# Nanobody design against a phage tail assembly chaperone

The starting design was a nanobody of 117 residues, set against a largely helical surface of a Hyphomicrobiales protein annotated as phage tail assembly chaperone E, 41 or 14. Every structure and effect described here is a prediction, and no binding measurements were used.

Target sequence: MTKKATTANVILDYPFEHDGREISSLSFRRMRAGDTLIGEKYSNEEQAGFALLAVLAGVDLEVIERLDVEDLEKATRGAAPLMGKQGVLTLKQLDARDEYLTE

Starting nanobody: QVQLQESGGGLVQPGGSLRLSCAASGSISSLSDMGWYRQAPGKQRELVAAITFLGSTNYADSVKGRFTISRDNAKNTVYLQMNSLKPEDTAVYYCTAINIVSMKVYWGQGTQVTVSS

Predicted complex (target, then binder):
């Protein structure tokens, strides 16, 4: 097993201000077992996913909600390896699909 | 809880057409990539077509120009229009969704497509 990253830093293409501070990057930590309970608090997958990203980045939920959609995708792909084996496998599926996209 | 239900499969002659539909139920997000895989007897499951939540499409080389994937986000439904069908297209076709925020993957139960003269 290859040693896995413990954090991921995602630089935003579309920074913004939140609470008087510029948000230009997000740093995610590895998901812990307790973090799996976040999804049980929400009735839909989108809200659960936003809440998880916010917890892993240590930011308010509003910060995630205010991301440009391209930065949201960048953030989820950057954080995916920190979400365990399923995150890595899903990222591989997304990367495989991207290889066949035409310009 | 998300469930995917395929429909539109069946028996068709070579050169014919079928349109597959996949309806998602439950709380699936519009931030989901959708797609179709197929598996013929004795073969590995393979990607047929995918459409991202932003609308970009991708196709296996063997189906390019014959198959078209599309989606209706208001109905949480993805479609696969299959034209110029060949016997080699015979397979069970599976709908799939990837929630790009939660990184969860969902699969349908599959629908049989049989192309035979």

Numbering runs sequentially along each chain and follows no antibody scheme. Mutations always refer to the nanobody.

The nanobody's CDR3 loop made the broadest contact. Its Ile98, Val101 and Met103 lay against target residues including Phe50, Ala80, Leu91 and Leu94, while its Ser102, Lys104 and Tyr106 made polar contacts with the target's Glu45. CDR1 sat at target Glu46, and CDR2 stretched from target Val69 to Leu101. Framework residue Leu47 rested against target Arg97.

Each round was compared with the reference, the best design up to that point, which was initially the starting design.

## 1. L31I and S102G

In CDR1, Leu31 lay against the target's Glu46, Phe50 and Leu72. In CDR3, Ser102 formed a hydrogen bond with target Glu45.

The pair was predicted to impair binding and was dropped. No reliable complex emerged, so the new contacts are unknown. Isoleucine branches closer to the backbone than leucine, and glycine has no hydroxyl to offer Glu45, so either could have been responsible.

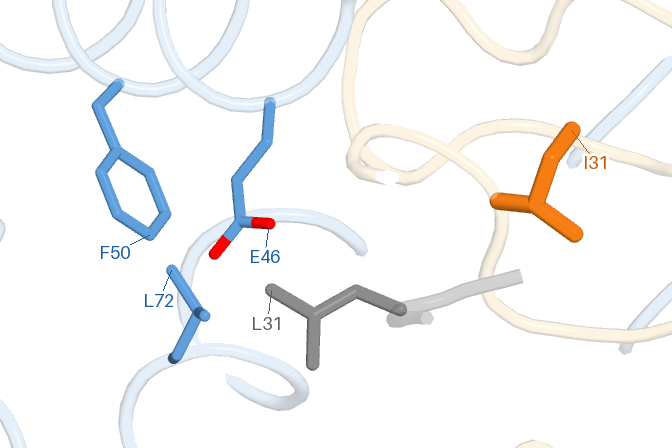
L31I overlaid on the earlier design's pose near target Glu46, Phe50 and Leu72, with the old side chain gray, the new one orange and target residues blue. Each close-up shows one of several predicted models, with close polar atoms joined by dashes; the text goes by what most predictions agree on, which may be fewer bonds.

## 2. S56A

Ser56, in CDR2, had no persistent contact with the target.

Replacing it with alanine left predicted binding essentially unchanged, and the reference stood. Ala56 also stayed clear of the target, suggesting that the serine hydroxyl contributed little.

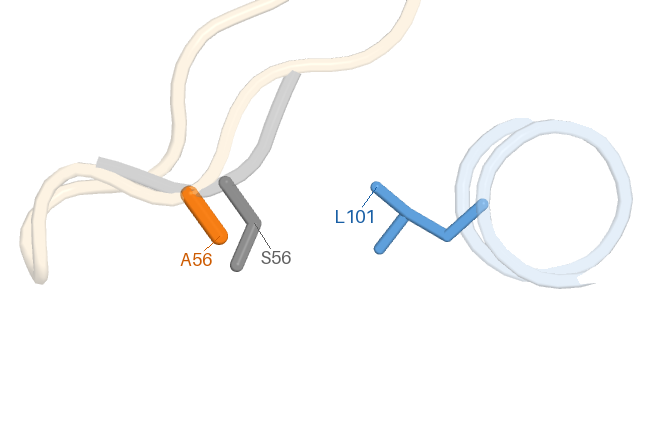
S56A, shown with target Leu101.

## 3. N58W and I100R

Asn58, in CDR2, hydrogen-bonded to the backbone of target Arg97 and touched Tyr100 and Leu101. Ile100, in CDR3, lay against target Glu73, and its backbone hydrogen-bonded to Thr76.

These mutations were predicted to impair binding, and neither was kept. The variant could not be placed on the target with confidence. Both new side chains are much larger and may have crowded the interface, whatever attraction arginine might have for Glu73.

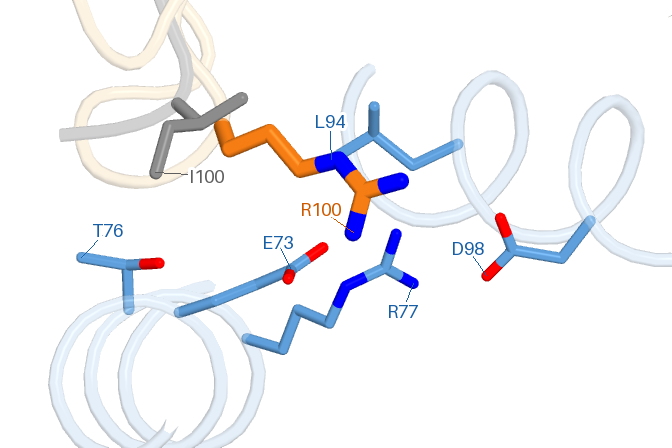
I100R overlaid on the earlier design's pose, with target Glu73, Thr76, Arg77, Leu94 and Asp98.

## 4. N58D and I98V

This round changed Asn58 again, along with CDR3 residue Ile98, which rested against target Leu94 and Arg97.

Binding was predicted to be impaired, with no dependable pose, so the reference remained. Aspartate lacks the amide that lets asparagine donate a hydrogen bond, and valine is one carbon shorter than isoleucine. The round could not separate these effects.

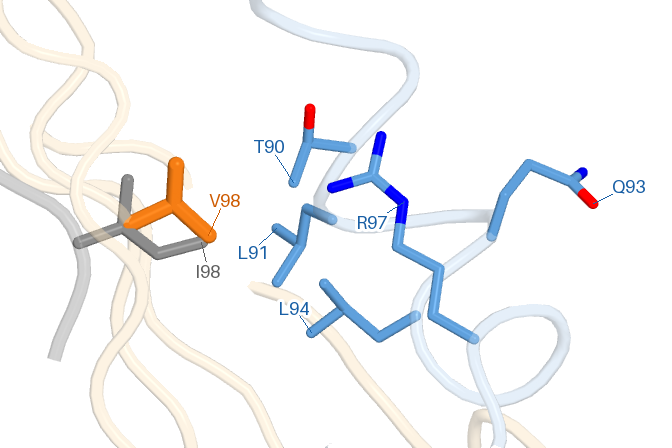
I98V among target Thr90, Leu91, Gln93, Leu94 and Arg97.

## 5. L31K

Leu31, beside target Glu46, Phe50 and Leu72, was now mutated alone.

Lysine was predicted to impair binding and was discarded. Its contacts remained uncertain because the complex was poorly defined. A positive charge might appear to suit Glu46, but Phe50 and Leu72 make a greasy patch where burying a charge is probably costly.

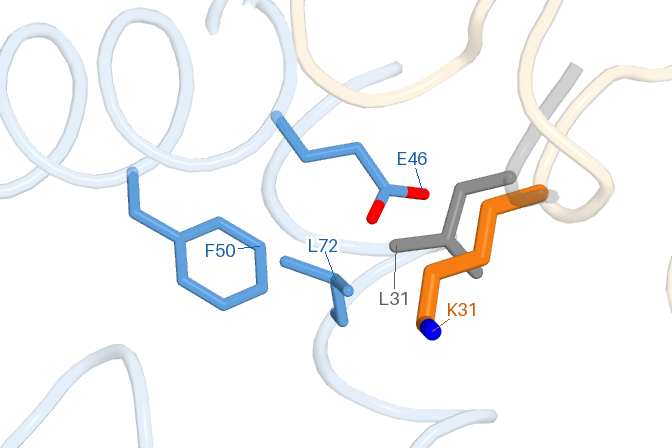
L31K beside target Glu46, Phe50 and Leu72.

## 6. D33T and S56N

Asp33, in CDR1, only grazed target Leu94 and Arg97, while Ser56 had no lasting contact.

The combination was predicted to impair binding and was set aside, having yielded no trustworthy pose. Since position 56 had tolerated alanine, suspicion fell on the loss of aspartate near the positive Arg97, although asparagine at 56 was never tested alone.

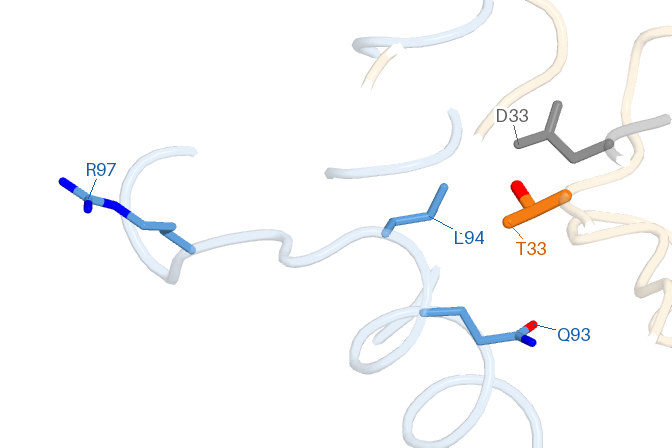
D33T near target Gln93, Leu94 and Arg97.

## 7. S29A and T96Q

Ser29, in CDR1, touched target Glu46 and hydrogen-bonded to it. Thr96, at the base of CDR3, only just reached target Arg97.

Together the mutations were predicted to improve binding, and this variant became the reference. Ala29 had no steady contact, but Gln96 formed hydrogen bonds with target Gln93 and Arg97. The nanobody's Ile100 also traded contact with target Glu73 for Leu72. Glutamine's longer reach plausibly outweighed the lost serine bond, though the credit belongs to the pair.

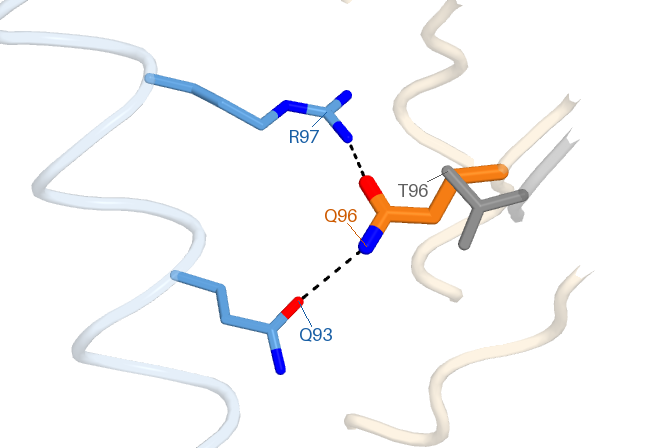
T96Q with target Gln93 and Arg97.

## 8. D33P

In the new reference, Asp33 lay against target Leu94 and close to the like charge of Glu73.

Proline was predicted to impair binding severely and was not retained. No credible pose was found. Any relief of repulsion from Glu73 was evidently insufficient: proline removes a polar side chain and restricts the backbone, and either may have disturbed CDR1.

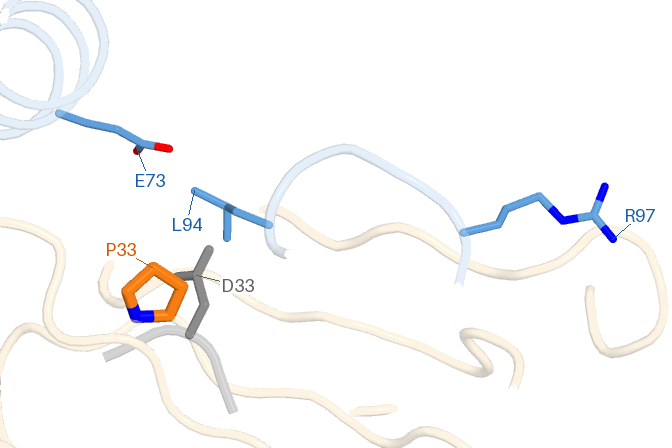
D33P with target Glu73, Leu94 and Arg97.

## 9. L31F and V105Y

Leu31 now contacted only Glu46 on the target, and Val105, in CDR3, touched target Thr90.

The two aromatic substitutions were predicted to improve binding, and both entered the reference. Phe31 lay against target Glu46, Phe50 and Leu72, with a backbone hydrogen bond to Glu46. Tyr105 spread across target Leu89, Thr90 and Gln93.

Elsewhere, the nanobody's Ala29 and Ser30 engaged target Glu46 and its Tyr37 hydrogen-bonded to Arg97, while its Ile100 lost contact with Leu72. Both rings probably helped by covering more surface, but their shares are unknown.

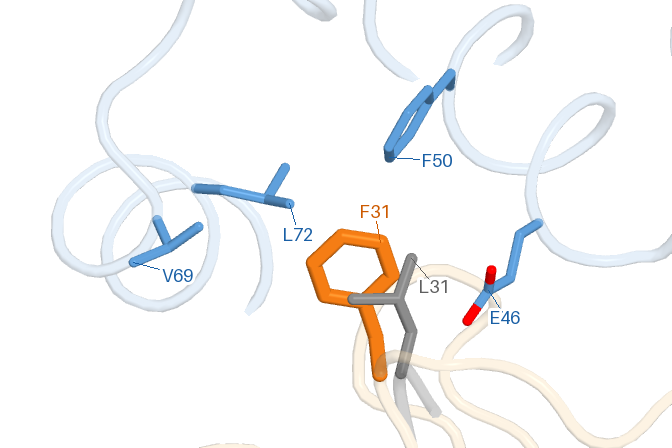
L31F among target Glu46, Phe50, Val69 and Leu72.

## 10. I98V

Ile98, now touching target Gln93, Leu94 and Arg97, was shortened on its own.

Predicted binding stayed about the same, and the reference was unchanged. Val98 retained only the Leu94 contact, while the nanobody's Asn99 gained a hydrogen bond to target Glu46. This tolerance points toward N58D as the difficulty in round 4, although the background had changed since then.

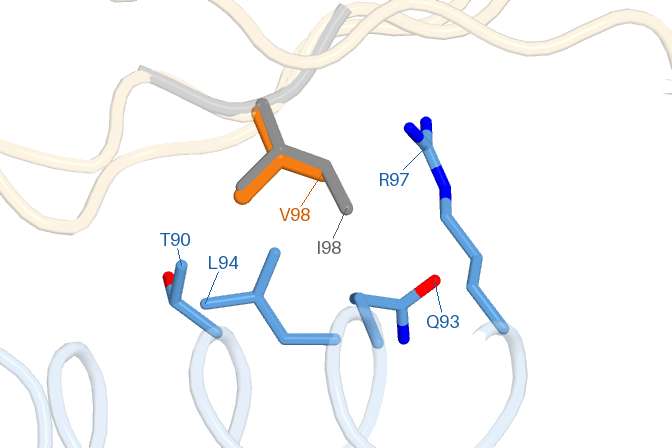
I98V alongside target Thr90, Gln93, Leu94 and Arg97.

## 11. L54R and Y59P

Both positions lie in CDR2. Leu54 rested on target Val69, and Tyr59 brushed target Leu101.

The pair was predicted to make little difference to binding and was not carried forward. Arg54 formed a salt bridge with target Glu70, Pro59 had no stable contact, and the nanobody's Tyr106 settled against target Glu45. The salt bridge may merely have compensated for the lost nonpolar contact.

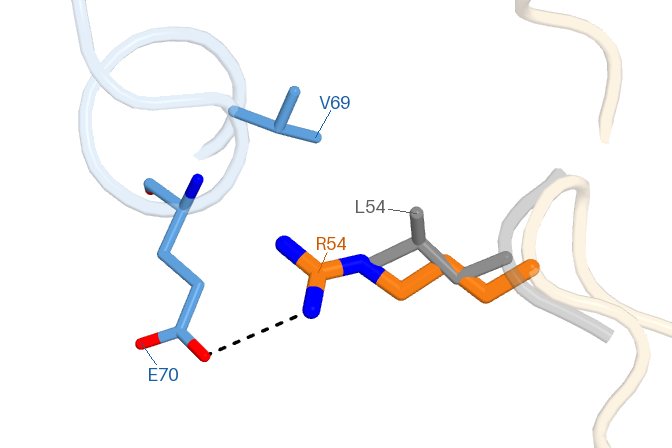
L54R near target Val69 and Glu70.

## 12. G35T

Gly35, at the end of CDR1, made only marginal contact with target Arg97.

Threonine was predicted to improve binding, giving a new reference. Thr35 itself still scarcely reached Arg97, but its neighbors rearranged. The nanobody's Asp33 now lay against Arg97 and formed a salt bridge, while hydrogen bonds to that arginine from Tyr37 and the backbones of Met34 and Gln96 disappeared. Its Asn99 gained a hydrogen bond to target Glu46. The benefit therefore seems indirect, perhaps from steadying the nanobody's surface around the arginine.

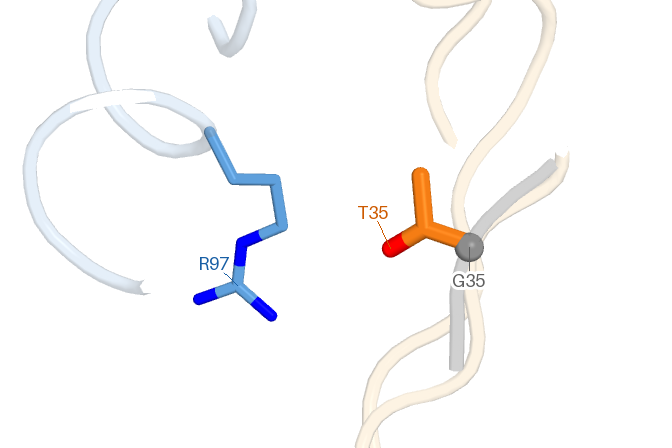
G35T next to target Arg97.

## 13. S56H, V101S and S102R

Ser56 still made no steady contact. In CDR3, Val101 nestled against target Glu46, Gly49, Phe50 and Leu72, and Ser102 hydrogen-bonded to Glu45.

This set was predicted to impair binding and was dropped. His56 stayed off the target, Ser101 kept only Phe50, and Arg102 formed a salt bridge with Glu45 and touched Ala48. The nanobody also lost hydrogen bonds from Asn99 to target Glu46, from the Ile100 backbone to Thr76, and from Tyr106 to Glu45. The added ion pair apparently could not offset a looser fit across CDR3.

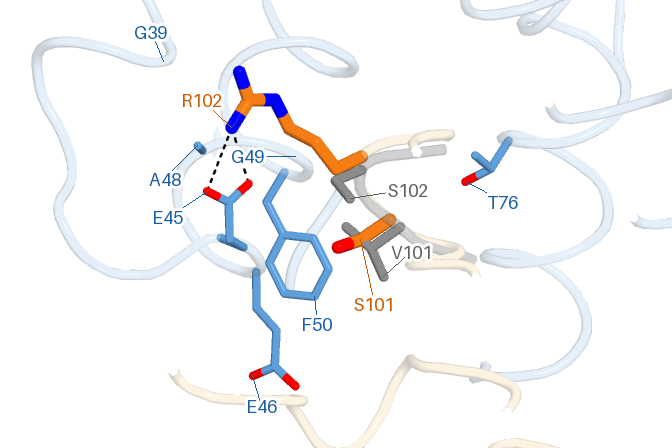
V101S and S102R, with target residues including Glu45, Glu46, Ala48, Gly49 and Phe50.

## 14. D33L

Asp33 now formed a salt bridge with target Arg97, while remaining near Glu73.

Leucine was predicted to impair binding sharply, and aspartate stayed. The variant had no well-defined position on the target. Losing the salt bridge is a likely contributor, but the threonine and proline variants had fared poorly before that bridge appeared. Aspartate may therefore also support the loop's shape or the general charge balance near Arg97.

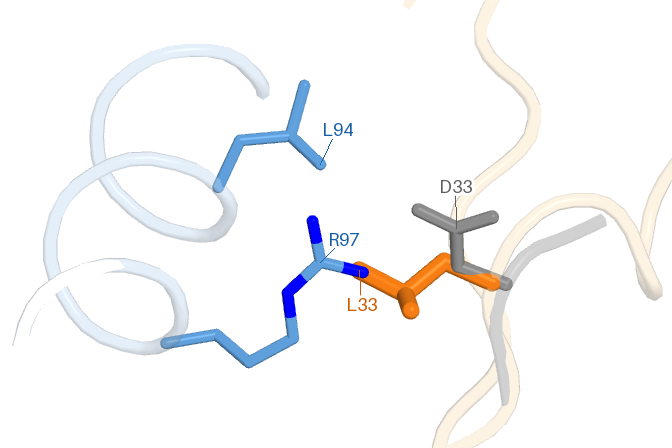
D33L overlaid on the earlier design's pose, with target Leu94 and Arg97.

## 15. S32Q, N58S and I98V

Ser32, in CDR1, lightly touched target Glu46. Asn58 now contacted only target Leu101, and Ile98 lay against target Gln93 and Leu94.

The three mutations were predicted to improve binding and were all adopted. Gln32 had no consistent contact, Val98 kept Leu94, and Ser58 touched both Leu101 and Thr102. The nanobody's Tyr59 gained a backbone-to-backbone hydrogen bond with target Thr102, its Ala60 met Tyr100, and its Ala50 met Arg97. Its Asp33 lost packing against Arg97, as did its Tyr105 against Leu89.

A smaller residue at 58 may have let the target's C-terminal loop approach more closely. I98V had been neutral alone, but neither of the other mutations was isolated.

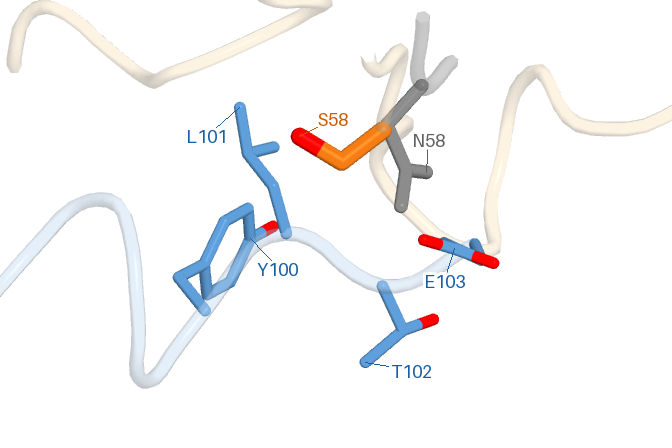
N58S beside target Tyr100, Leu101, Thr102 and Glu103.

## 16. T52D, S58V and N99R

In CDR2, Thr52 skimmed target Arg97 and Ser58 touched Leu101 and Thr102. In CDR3, Asn99 lay against target Glu45 and Glu46, hydrogen-bonding to the latter.

The combination was predicted to impair binding, so the reference held. Asp52 remained at the fringe of Arg97, Val58 contacted Tyr100 and Leu101, and Arg99 formed a salt bridge with Glu45. Despite gains in CDR1, the nanobody's Leu47, Tyr59 and Ala60 lost contacts with target Leu101, Thr102 and Tyr100, respectively. Branched valine may have displaced this end of the target, though the other mutations could share responsibility.

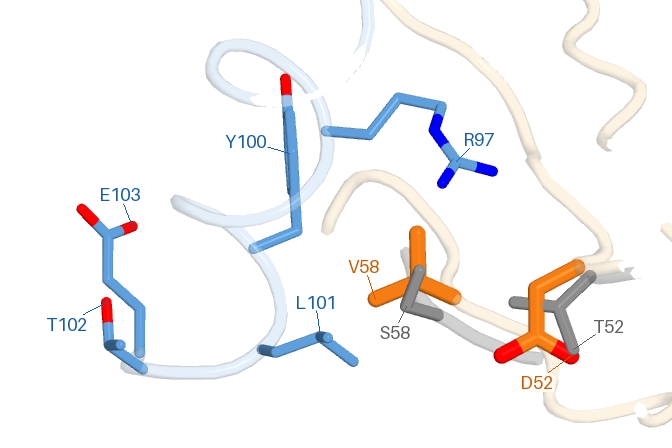
S58V and T52D, with target Arg97, Tyr100, Leu101, Thr102 and Glu103.

## The resulting design

The best design came from round 15 and carried S29A, L31F, S32Q, G35T, N58S, T96Q, I98V and V105Y. It was predicted to bind far better than the starting design, with a confidently modelled interface.

Final nanobody: QVQLQESGGGLVQPGGSLRLSCAASGSIASFQDMTWYRQAPGKQRELVAAITFLGSTSYADSVKGRFTISRDNAKNTVYLQMNSLKPEDTAVYYCQAVNIVSMKYYWGQGTQVTVSS

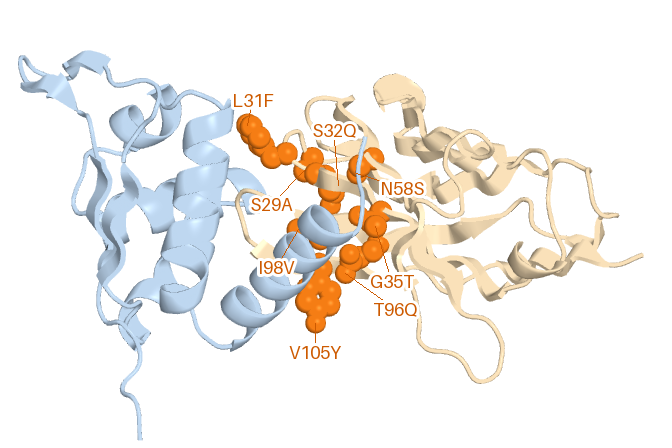
The final complex, with the target pale blue, the nanobody pale orange and side chains that differ from the start as orange spheres.

## What the target wants from a binder

The predictions favor nonpolar cover for the target's helices. Nanobody Phe31 and Val101 served the Phe50 patch, while Val98, Ile100 and Met103 gathered around Leu94. Position 98 accepted valine or isoleucine, and the improved designs from round 9 onward had tyrosine at 105, over target Thr90 and Gln93.

At polar sites, they favor Asp33 opposite target Arg97, supported by Thr35, and Gln96 reaching target Gln93. Neutral hydrogen-bonding residues, Asn99, Ser102 and Tyr106, suited the target's Glu45 and Glu46. Serine at 58 accompanied the closest fit to the target's C-terminal loop. Many of these preferences rest on combined mutations or on contacts alone.

The predictions argue against lysine at 31 and against replacing Asp33, and more tentatively against a polar residue at 101 or a bulky, branched or acidic one at 58. Adding arginine to reach a target glutamate never brought a predicted gain in the combinations tried, even when the salt bridge formed.